The target is the putative DNA-binding transcriptional regulator AlpA, from Pseudomonadota: MTLELPGLLEKTAFLREKQLVGDAKKQIAGLLPFSRATLWRRVKNGTFPAPIKLSERTTAWSTAEIRKWIADPTGYRASNIHAYR

We start from this antibody Fv, numbered sequentially along each chain: VH: QVQLQQSGPRLVRPSQTLSLTCAISGDSITRSFASHSWIRQSPSRGLEWLGRTTGFYPDYNDYAVSVKSRITVNPDTSRNQFTLQLNSVTPEDTALYYCARWAIVGGGGGDEETAYWGQGTLVTVSS VL: QSALTQPASVSGSPGQSITISCTGTSSDVGPLYVFNWYQQHPDKAPKVLLYEVSQRPSGVSSRFSGSKSGNTASLTISGLQAEDQADYHCSSYGSSSHLVFGGGTKLTVL

Predicted starting complex, target first:
């Protein structure tokens, strides 16, 4: 298990929500420094990459897009935001 | 406790290069989920973001259009600091210069976004 | 001056609530209208009051609250106190995801 998010981003193509934010009730730390609520708030306002559906029941984040966010966490903007163009 | 300490000259002649340094204590510049910026403040322009870098991805820099041709922001991870170089300054570059670190941190009540600011350096560009 | 417009000054008496607005245009403000608020006392660096419109960092009084409607963010300070006298700045992201600040609002507590 990689102790740092950048190393993991180099080794896998997708990450799931619980990998990103963990599970606070089970005291499992996520890879990101924010809660599930923060994750989805940032997805909706475009300050974190949107997920994709790998299947009907499988939602995941591209690690390529997460790498773009981690390189510029305060300036990142999602590329497909309809409200802005 | 993260603190940012600025250093550099207070008087620069027109056409010269303005160089400022921001040293970080209490955390590493390479810690993830942070970016490091230079911001200046003047009566005529208010707060003006100049550019940023990260210690995490040292080759990533982003600069304001107004200064992009003249600015460089570099991390120095071995000294836990980052620098501003602004070339070819004019009197219009006279301002109070701040360094700042924007970070996403885990607080006592959960995650949050915050900024840490240096003390400010008033730089005068004059003959 | 700025792509974000704030009133130059506002005033209020102790105990009152006041609101400071910050308005951008869709062409000048980033597509997501994510706004931050900063408090700046004289001779001090700015301090984050709110991020992402309404999120309050630890250590910031619940008297500070934020909202957004369209391209306008609002900072509300309830129960106004003498130490609230300061400059207040908003920021958002402009074209190219660059940070943009409003011109600032001077709050006077009468």
């Amino acid at each position: 298990m990689t102790l740092e998010l950048p190393g993991l981003l180099e080794k896998t193509a997708f990450l799931r929500e619980k990998q990103l934010v963990g599970d606070a009730k089970k005291q499992i730390a996520g890879l990101l420094p924010f809660s599930r609520a923060t994750l989805w708030r940032r997805v909706k306002n475009g300050t974190f990459p949107a997920p994709i559906k790998l299947s009907e029941r499988t939602t995941a984040w591209s690690t390529a897009e997460i790498r773009k966010w981690i390189a510029d966490p305060t300036g990142y903007r999602a590329s497909n935001i309809h409200a802005y163009r | 406790q993260v603190q940012l300490q600025q250093s550099g000259p207070r008087l620069v002649r027109p056409s010269q290069t303005l160089s400022l340094t921001c040293a970080i204590s209490g955390d590493s510049i390479t810690r993830s989920f942070a970016s490091h910026s230079w911001i200046r403040q003047s009566p005529s322009r208010g707060l003006e973001w100049l550019g940023r870098t990260t210690g995490f991805y040292p080759d990533y820099n982003d600069y304001a259009v107004s200064v992009k041709s003249r600015i460089t922001v570099n991390p120095d991870t071995s000294r836990n600091q980052f620098t501003l170089q602004l070339n070819s300054v004019t009197p219009e570059d006279t301002a109070l210069y701040y360094c700042a670190r924007w970070a996403i941190v885990g607080g006592g009540g959960g995650d949050e976004e915050t900024a840490y600011w240096g003390q400010g350096t008033l730089v005068t560009v004059s003959s | 001056q700025s792509a974000l417009t704030q009133p130059a000054s506002v005033s209020g008496s102790p105990g009152q609530s006041i609101t400071i607005s910050c308005t951008g245009t869709s062409s000048d403000v980033g597509p997501l209208y994510v706004f931050n608020w900063y408090q700046q006392h004289p001779d001090k660096a700015p301090k984050v009051l709110l991020y992402e419109v309404s999120q309050r960092p630890s250590g910031v009084s619940s008297r500070f609250s934020g909202s957004k409607s369209g391209n306008t963010a609002s900072l509300t300070i309830s129960g106004l106190q003498a130490e609230d006298q300061a400059d207040y700045h908003c920021s958002s992201y402009g074209s190219s995801s660059h940070l943009v600040f409003g011109g600032g609002t001077k709050l006077t507590v009468l």

Every binding outcome here is computed from predicted structures, and nothing is measured.

Trial 1 pairs VH F33Y with VH I104P, and predicted binding is about unchanged. VH Phe33 lies against a hydrophobic patch of target Leu5, Leu32, Pro33, Trp69 and Ile70. Tyrosine keeps Pro33 and Trp69 and hydrogen-bonds to the target's Leu31 backbone. Proline gives up VH Ile104's packing around target Pro33 and Pro73, and the pose shifts. The contacts don't explain why these losses cost so little. The start remains the current lead.

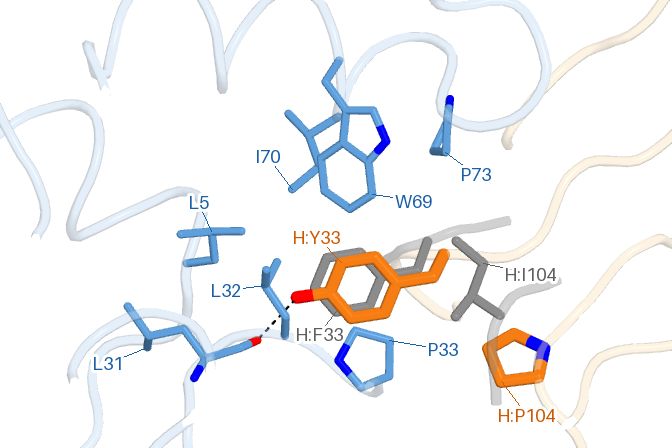
VH F33Y and I104P near target Pro33, Trp69 and Pro73, with old side chains gray, new ones orange and target residues blue. Dashes in these pictures mark polar contacts in a single prediction; the discussion ignores those that don't recur across predictions.

Trial 2, VH T54S with VL P31N, is predicted to bind better. Serine still touches target Ala71 and adds a hydrogen bond to its backbone, perhaps more easily without threonine's methyl group. In CDR-L1, proline rested on target Arg77, which asparagine only grazes. Either mutation could be responsible, and we carry both forward.

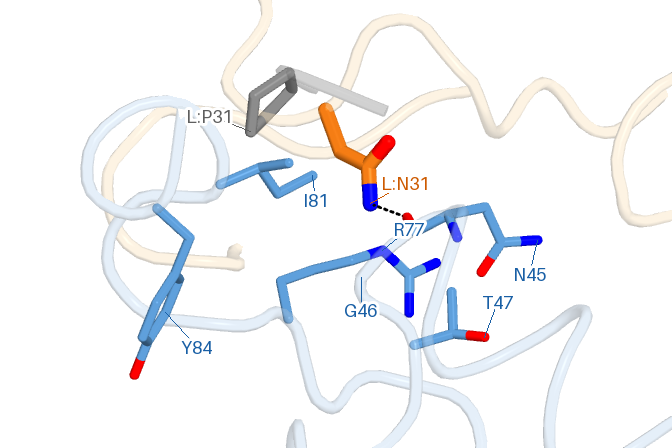
VL P31N near target Asn45, Arg77 and Ile81.

In trial 3, VH S35F and VH G107M score far below the current lead. VH Ser35 was hydrogen-bonded to target Asp72, while VH Gly107 had no consistent partner. The variant cannot be placed reliably, so crowding by the phenyl ring, or lost flexibility in CDR-H3, is only a guess.

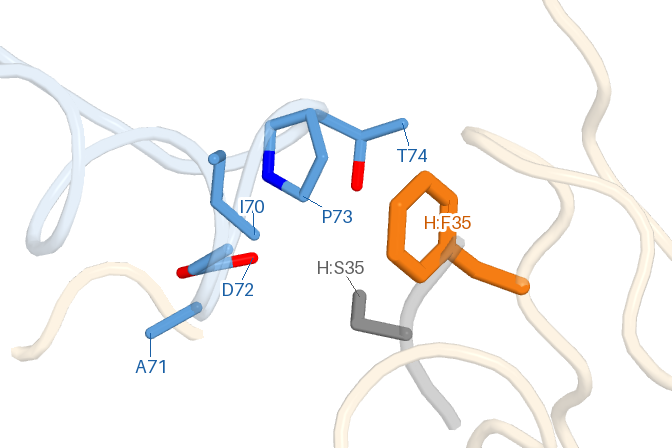
VH S35F near target Ala71, Asp72 and Pro73.

Trial 4 combines VH S35K with VH F56I and is expected to be a weaker binder. Lysine forms a salt bridge with target Asp72 and a hydrogen bond to Thr74, but isoleucine reaches only target Pro6, where phenylalanine also covered Ile70. Lost packing, or the cost of burying a long charged side chain, may outweigh the new bonds.

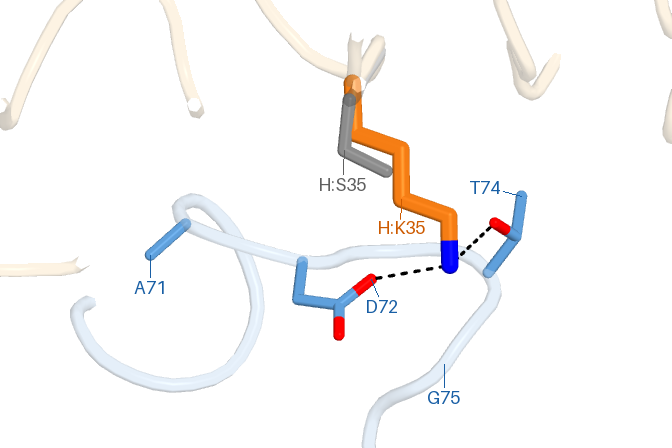
VH S35K near target Asp72 and Thr74.

Trial 5 brings VH S32E and VH W102N, which are predicted to diminish binding. Glutamate makes fuller contact with target Pro6 than serine did, but puts a negative charge near target Glu4. Asparagine, like tryptophan, touches target Thr74, though it offers much less nonpolar surface. Both changes plausibly hurt.

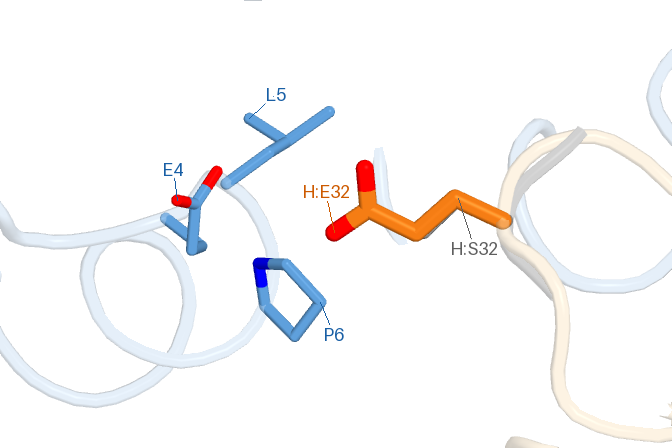
VH S32E near target Glu4, Leu5 and Pro6.

With VH W102F and VL N31P, trial 6 is predicted to bind more tightly. Phenylalanine keeps the contact with target Thr74, and the restored proline has no lasting contact. Meanwhile VL Tyr93 regains target Thr74, VL Leu32 meets target Ile81, and VL Ser97 hydrogen-bonds to the target's Gly75 backbone, although other CDR-L1 contacts go. A smaller ring or a stiffer loop may help the neighbors settle. This becomes the current lead.

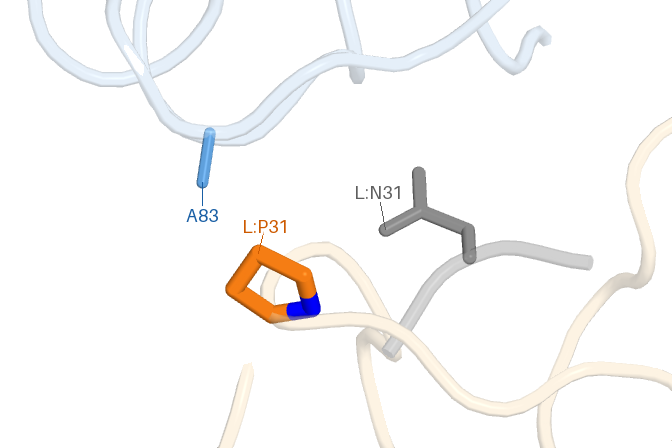
VL N31P near target Ala83, with the old binder laid onto the new pose.

Trial 7, VH S54R with VL E52M, is predicted to bind far worse. VL Glu52 formed salt bridges with target Arg41 and Arg42 and a hydrogen bond to Asn45; neutral methionine merely leans on Arg42. The new VH arginine adds contacts with target Ile70, but VH Tyr57 loses target Ala71. The missing charge pairing is a likely cause, though arginine's bulk may contribute.

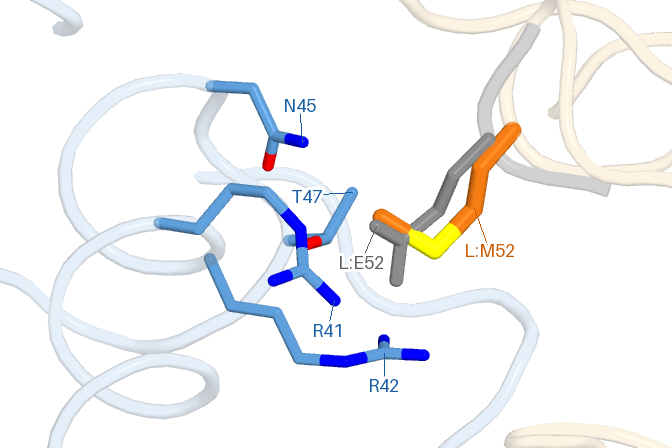
VL E52M near target Arg41, Arg42 and Asn45.

For trial 8, VL E52D and VL S95F, the prediction is weaker binding. Aspartate keeps the charge and the bridge to target Arg41 but, being one carbon shorter, lets go of Arg42 and Asn45. VL position 95 has no stable target contact before or after. This suggests that reach matters as well as charge.

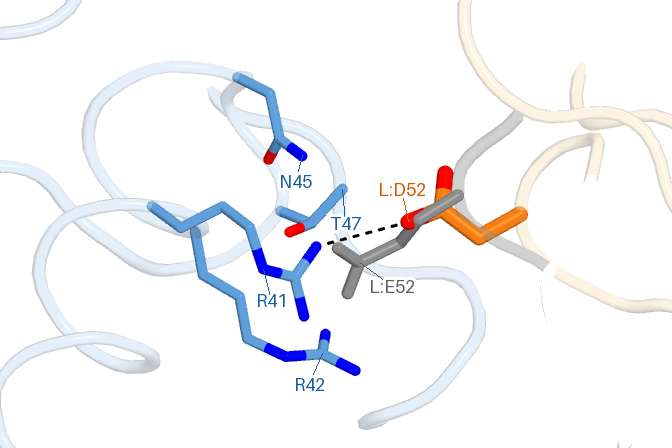
VL E52D near target Arg41, Arg42 and Asn45.

Trial 9 joins VH F33Y to VL Y93E and scores far below the current lead. VL Tyr93 lay across target Thr74, Gly75 and Arg77, and no trustworthy pose shows what replaces that. Because F33Y was tolerated in trial 1, albeit in different company, suspicion falls on exchanging the VL ring for a charge.

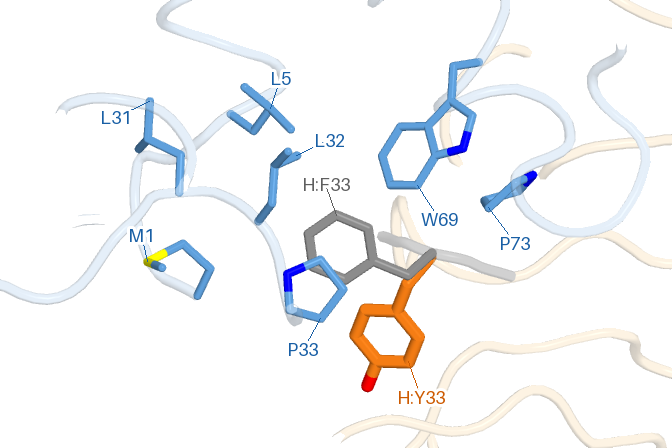
VH F33Y near target Leu5, Pro33 and Trp69, with the variant laid onto the earlier design's pose.

In trial 10, VH A34V and VL Y93F give what is expected to be a much weaker binder. Again the pose is uncertain. VH Ala34 only brushed target Pro73, and phenylalanine preserves VL Tyr93's ring, so the old contacts don't explain the drop. Valine may distort its loop, or the tyrosine hydroxyl may matter.

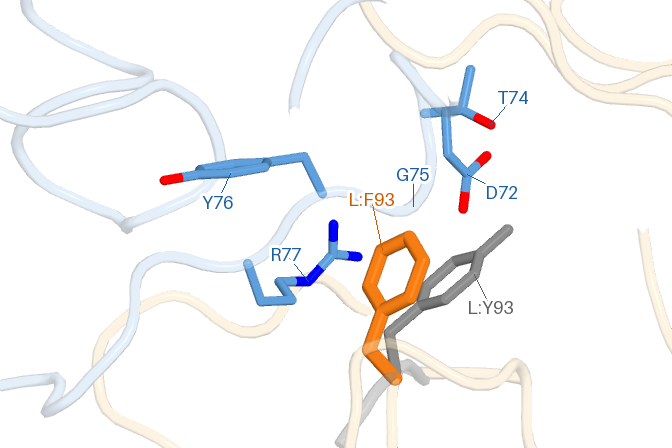
VL Y93F near target Thr74, Gly75 and Arg77, with the variant laid onto the earlier design's pose.

Trial 11, VH S35Y with VL Q55M, is predicted to diminish binding sharply. VL Gln55 only skimmed target Arg41, whereas VH Ser35 bonded to target Asp72. We have no dependable structure, but together with trial 3 this suggests too little room for a ring at VH position 35.

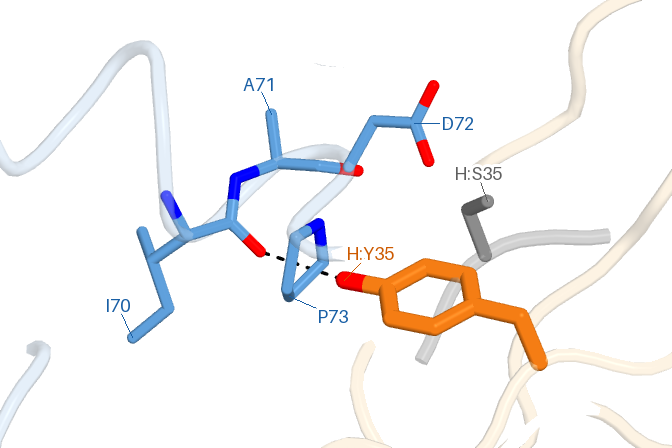
VH S35Y near target Ala71, Asp72 and Pro73.

Trial 12 introduces VH S35T and VL L32P, which are predicted to boost binding. Threonine stays against target Asp72, though without serine's hydrogen bond. Where leucine touched target Ile81, proline sits against Asn45, Gly46 and Arg77, and VH Phe56 also gains target Leu9. Proline's compact, rigid ring may suit this surface, though we cannot separate the two mutations. Both enter the current lead.

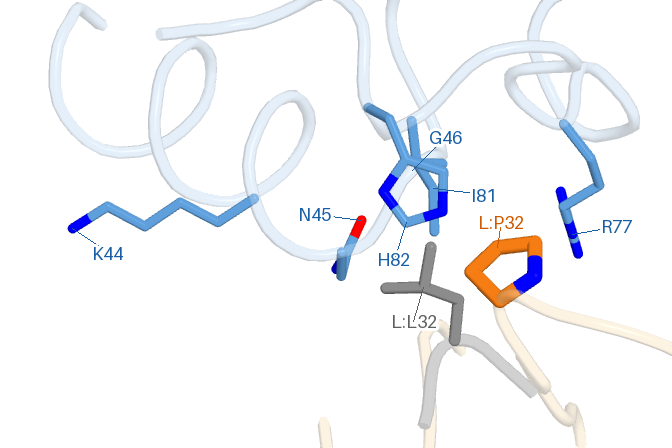
VL L32P near target Asn45, Gly46, Arg77 and Ile81.

With VH S54D and VL Q55Y, trial 13 is predicted to bind far more weakly. Aspartate loses serine's hydrogen bond to the target's Ala71 backbone and hardly makes contact, while tyrosine rests on target Arg41 as glutamine did. A carboxylate cannot donate a hydrogen bond, and it may be unwelcome so near target Asp72.

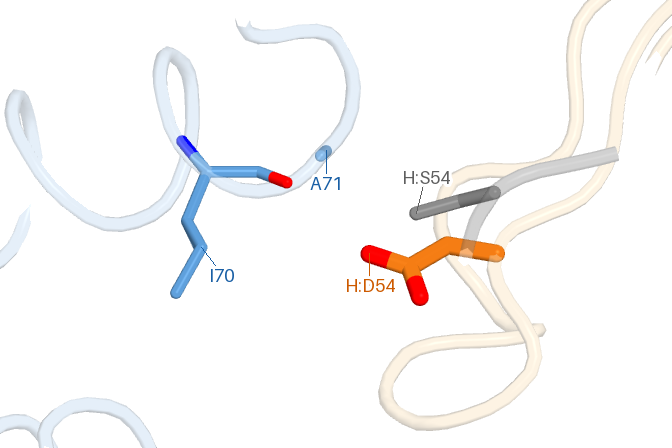
VH S54D near target Ile70 and Ala71.

Trial 14, VH F33L with VL V34A, scores far below the current lead. Leucine picks up target Pro73 but misses Leu5 and Leu32, both covered by phenylalanine. Alanine scarcely reaches target Thr47 and Arg77, where valine fitted, and VL Pro32 slips off target Gly46 and Arg77. Shrinking both side chains probably loosens two patches at once.

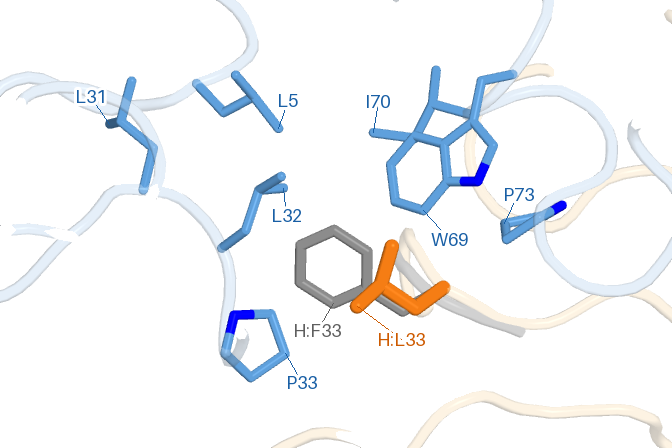
VH F33L near target Leu5, Leu32, Trp69 and Pro73.

In trial 15, VH A115F and VL Q55I yield a design predicted to bind worse. VH position 115 makes no steady contact either way, and isoleucine largely loses glutamine's contact with target Arg41. VH Glu112 gains bonds to target Thr38 and Arg41, but VH Asp111 loses target Phe34 and Thr38, possibly a poor trade for CDR-H3.

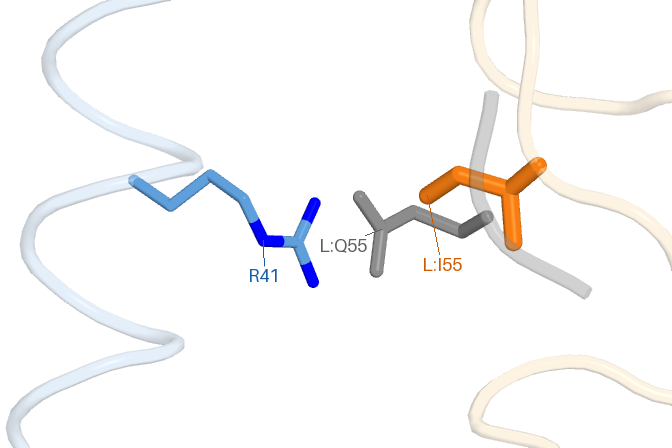
VL Q55I near target Arg41.

The best design overall is that of trial 12. It carries VH S35T, T54S and W102F with VL L32P, has a confidently modelled interface, and is predicted to bind far better than the start: VH: QVQLQQSGPRLVRPSQTLSLTCAISGDSITRSFATHSWIRQSPSRGLEWLGRTSGFYPDYNDYAVSVKSRITVNPDTSRNQFTLQLNSVTPEDTALYYCARFAIVGGGGGDEETAYWGQGTLVTVSS VL: QSALTQPASVSGSPGQSITISCTGTSSDVGPPYVFNWYQQHPDKAPKVLLYEVSQRPSGVSSRFSGSKSGNTASLTISGLQAEDQADYHCSSYGSSSHLVFGGGTKLTVL

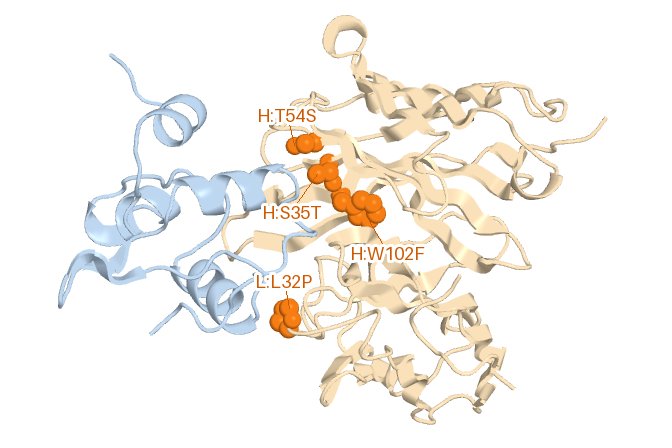
The whole final complex, with the target pale blue, the binder pale orange and side chains that differ from the start as orange spheres.

So what does AlpA want from a binder? The mutations came in pairs, so preferences at single positions are inferences. The predictions favor aromatic rings on its hydrophobic surface: VH Phe33 over target Leu5, Leu32, Pro33 and Trp69, and VH Phe56 and Tyr57 around target Ile70. Along the target's stretch from Ala71 to Arg77, they favor small hydroxyl-bearing side chains at VH 35 and 54, phenylalanine at VH 102 and tyrosine at VL 93, with compact VL Pro32 and Val34 against target Arg77.

They also favor matched charges: VL Glu52 reaching both target Arg41 and Arg42, VH Glu113 on target Arg42, and VH Arg52 on target Asp72, while VH Asp111 hydrogen-bonds to target Ser35 and Thr38. They argue against bulk at VH 35, charge at VH 54, an acid beside target Glu4, smaller side chains on the hydrophobic patches, and shortening or neutralizing VL Glu52.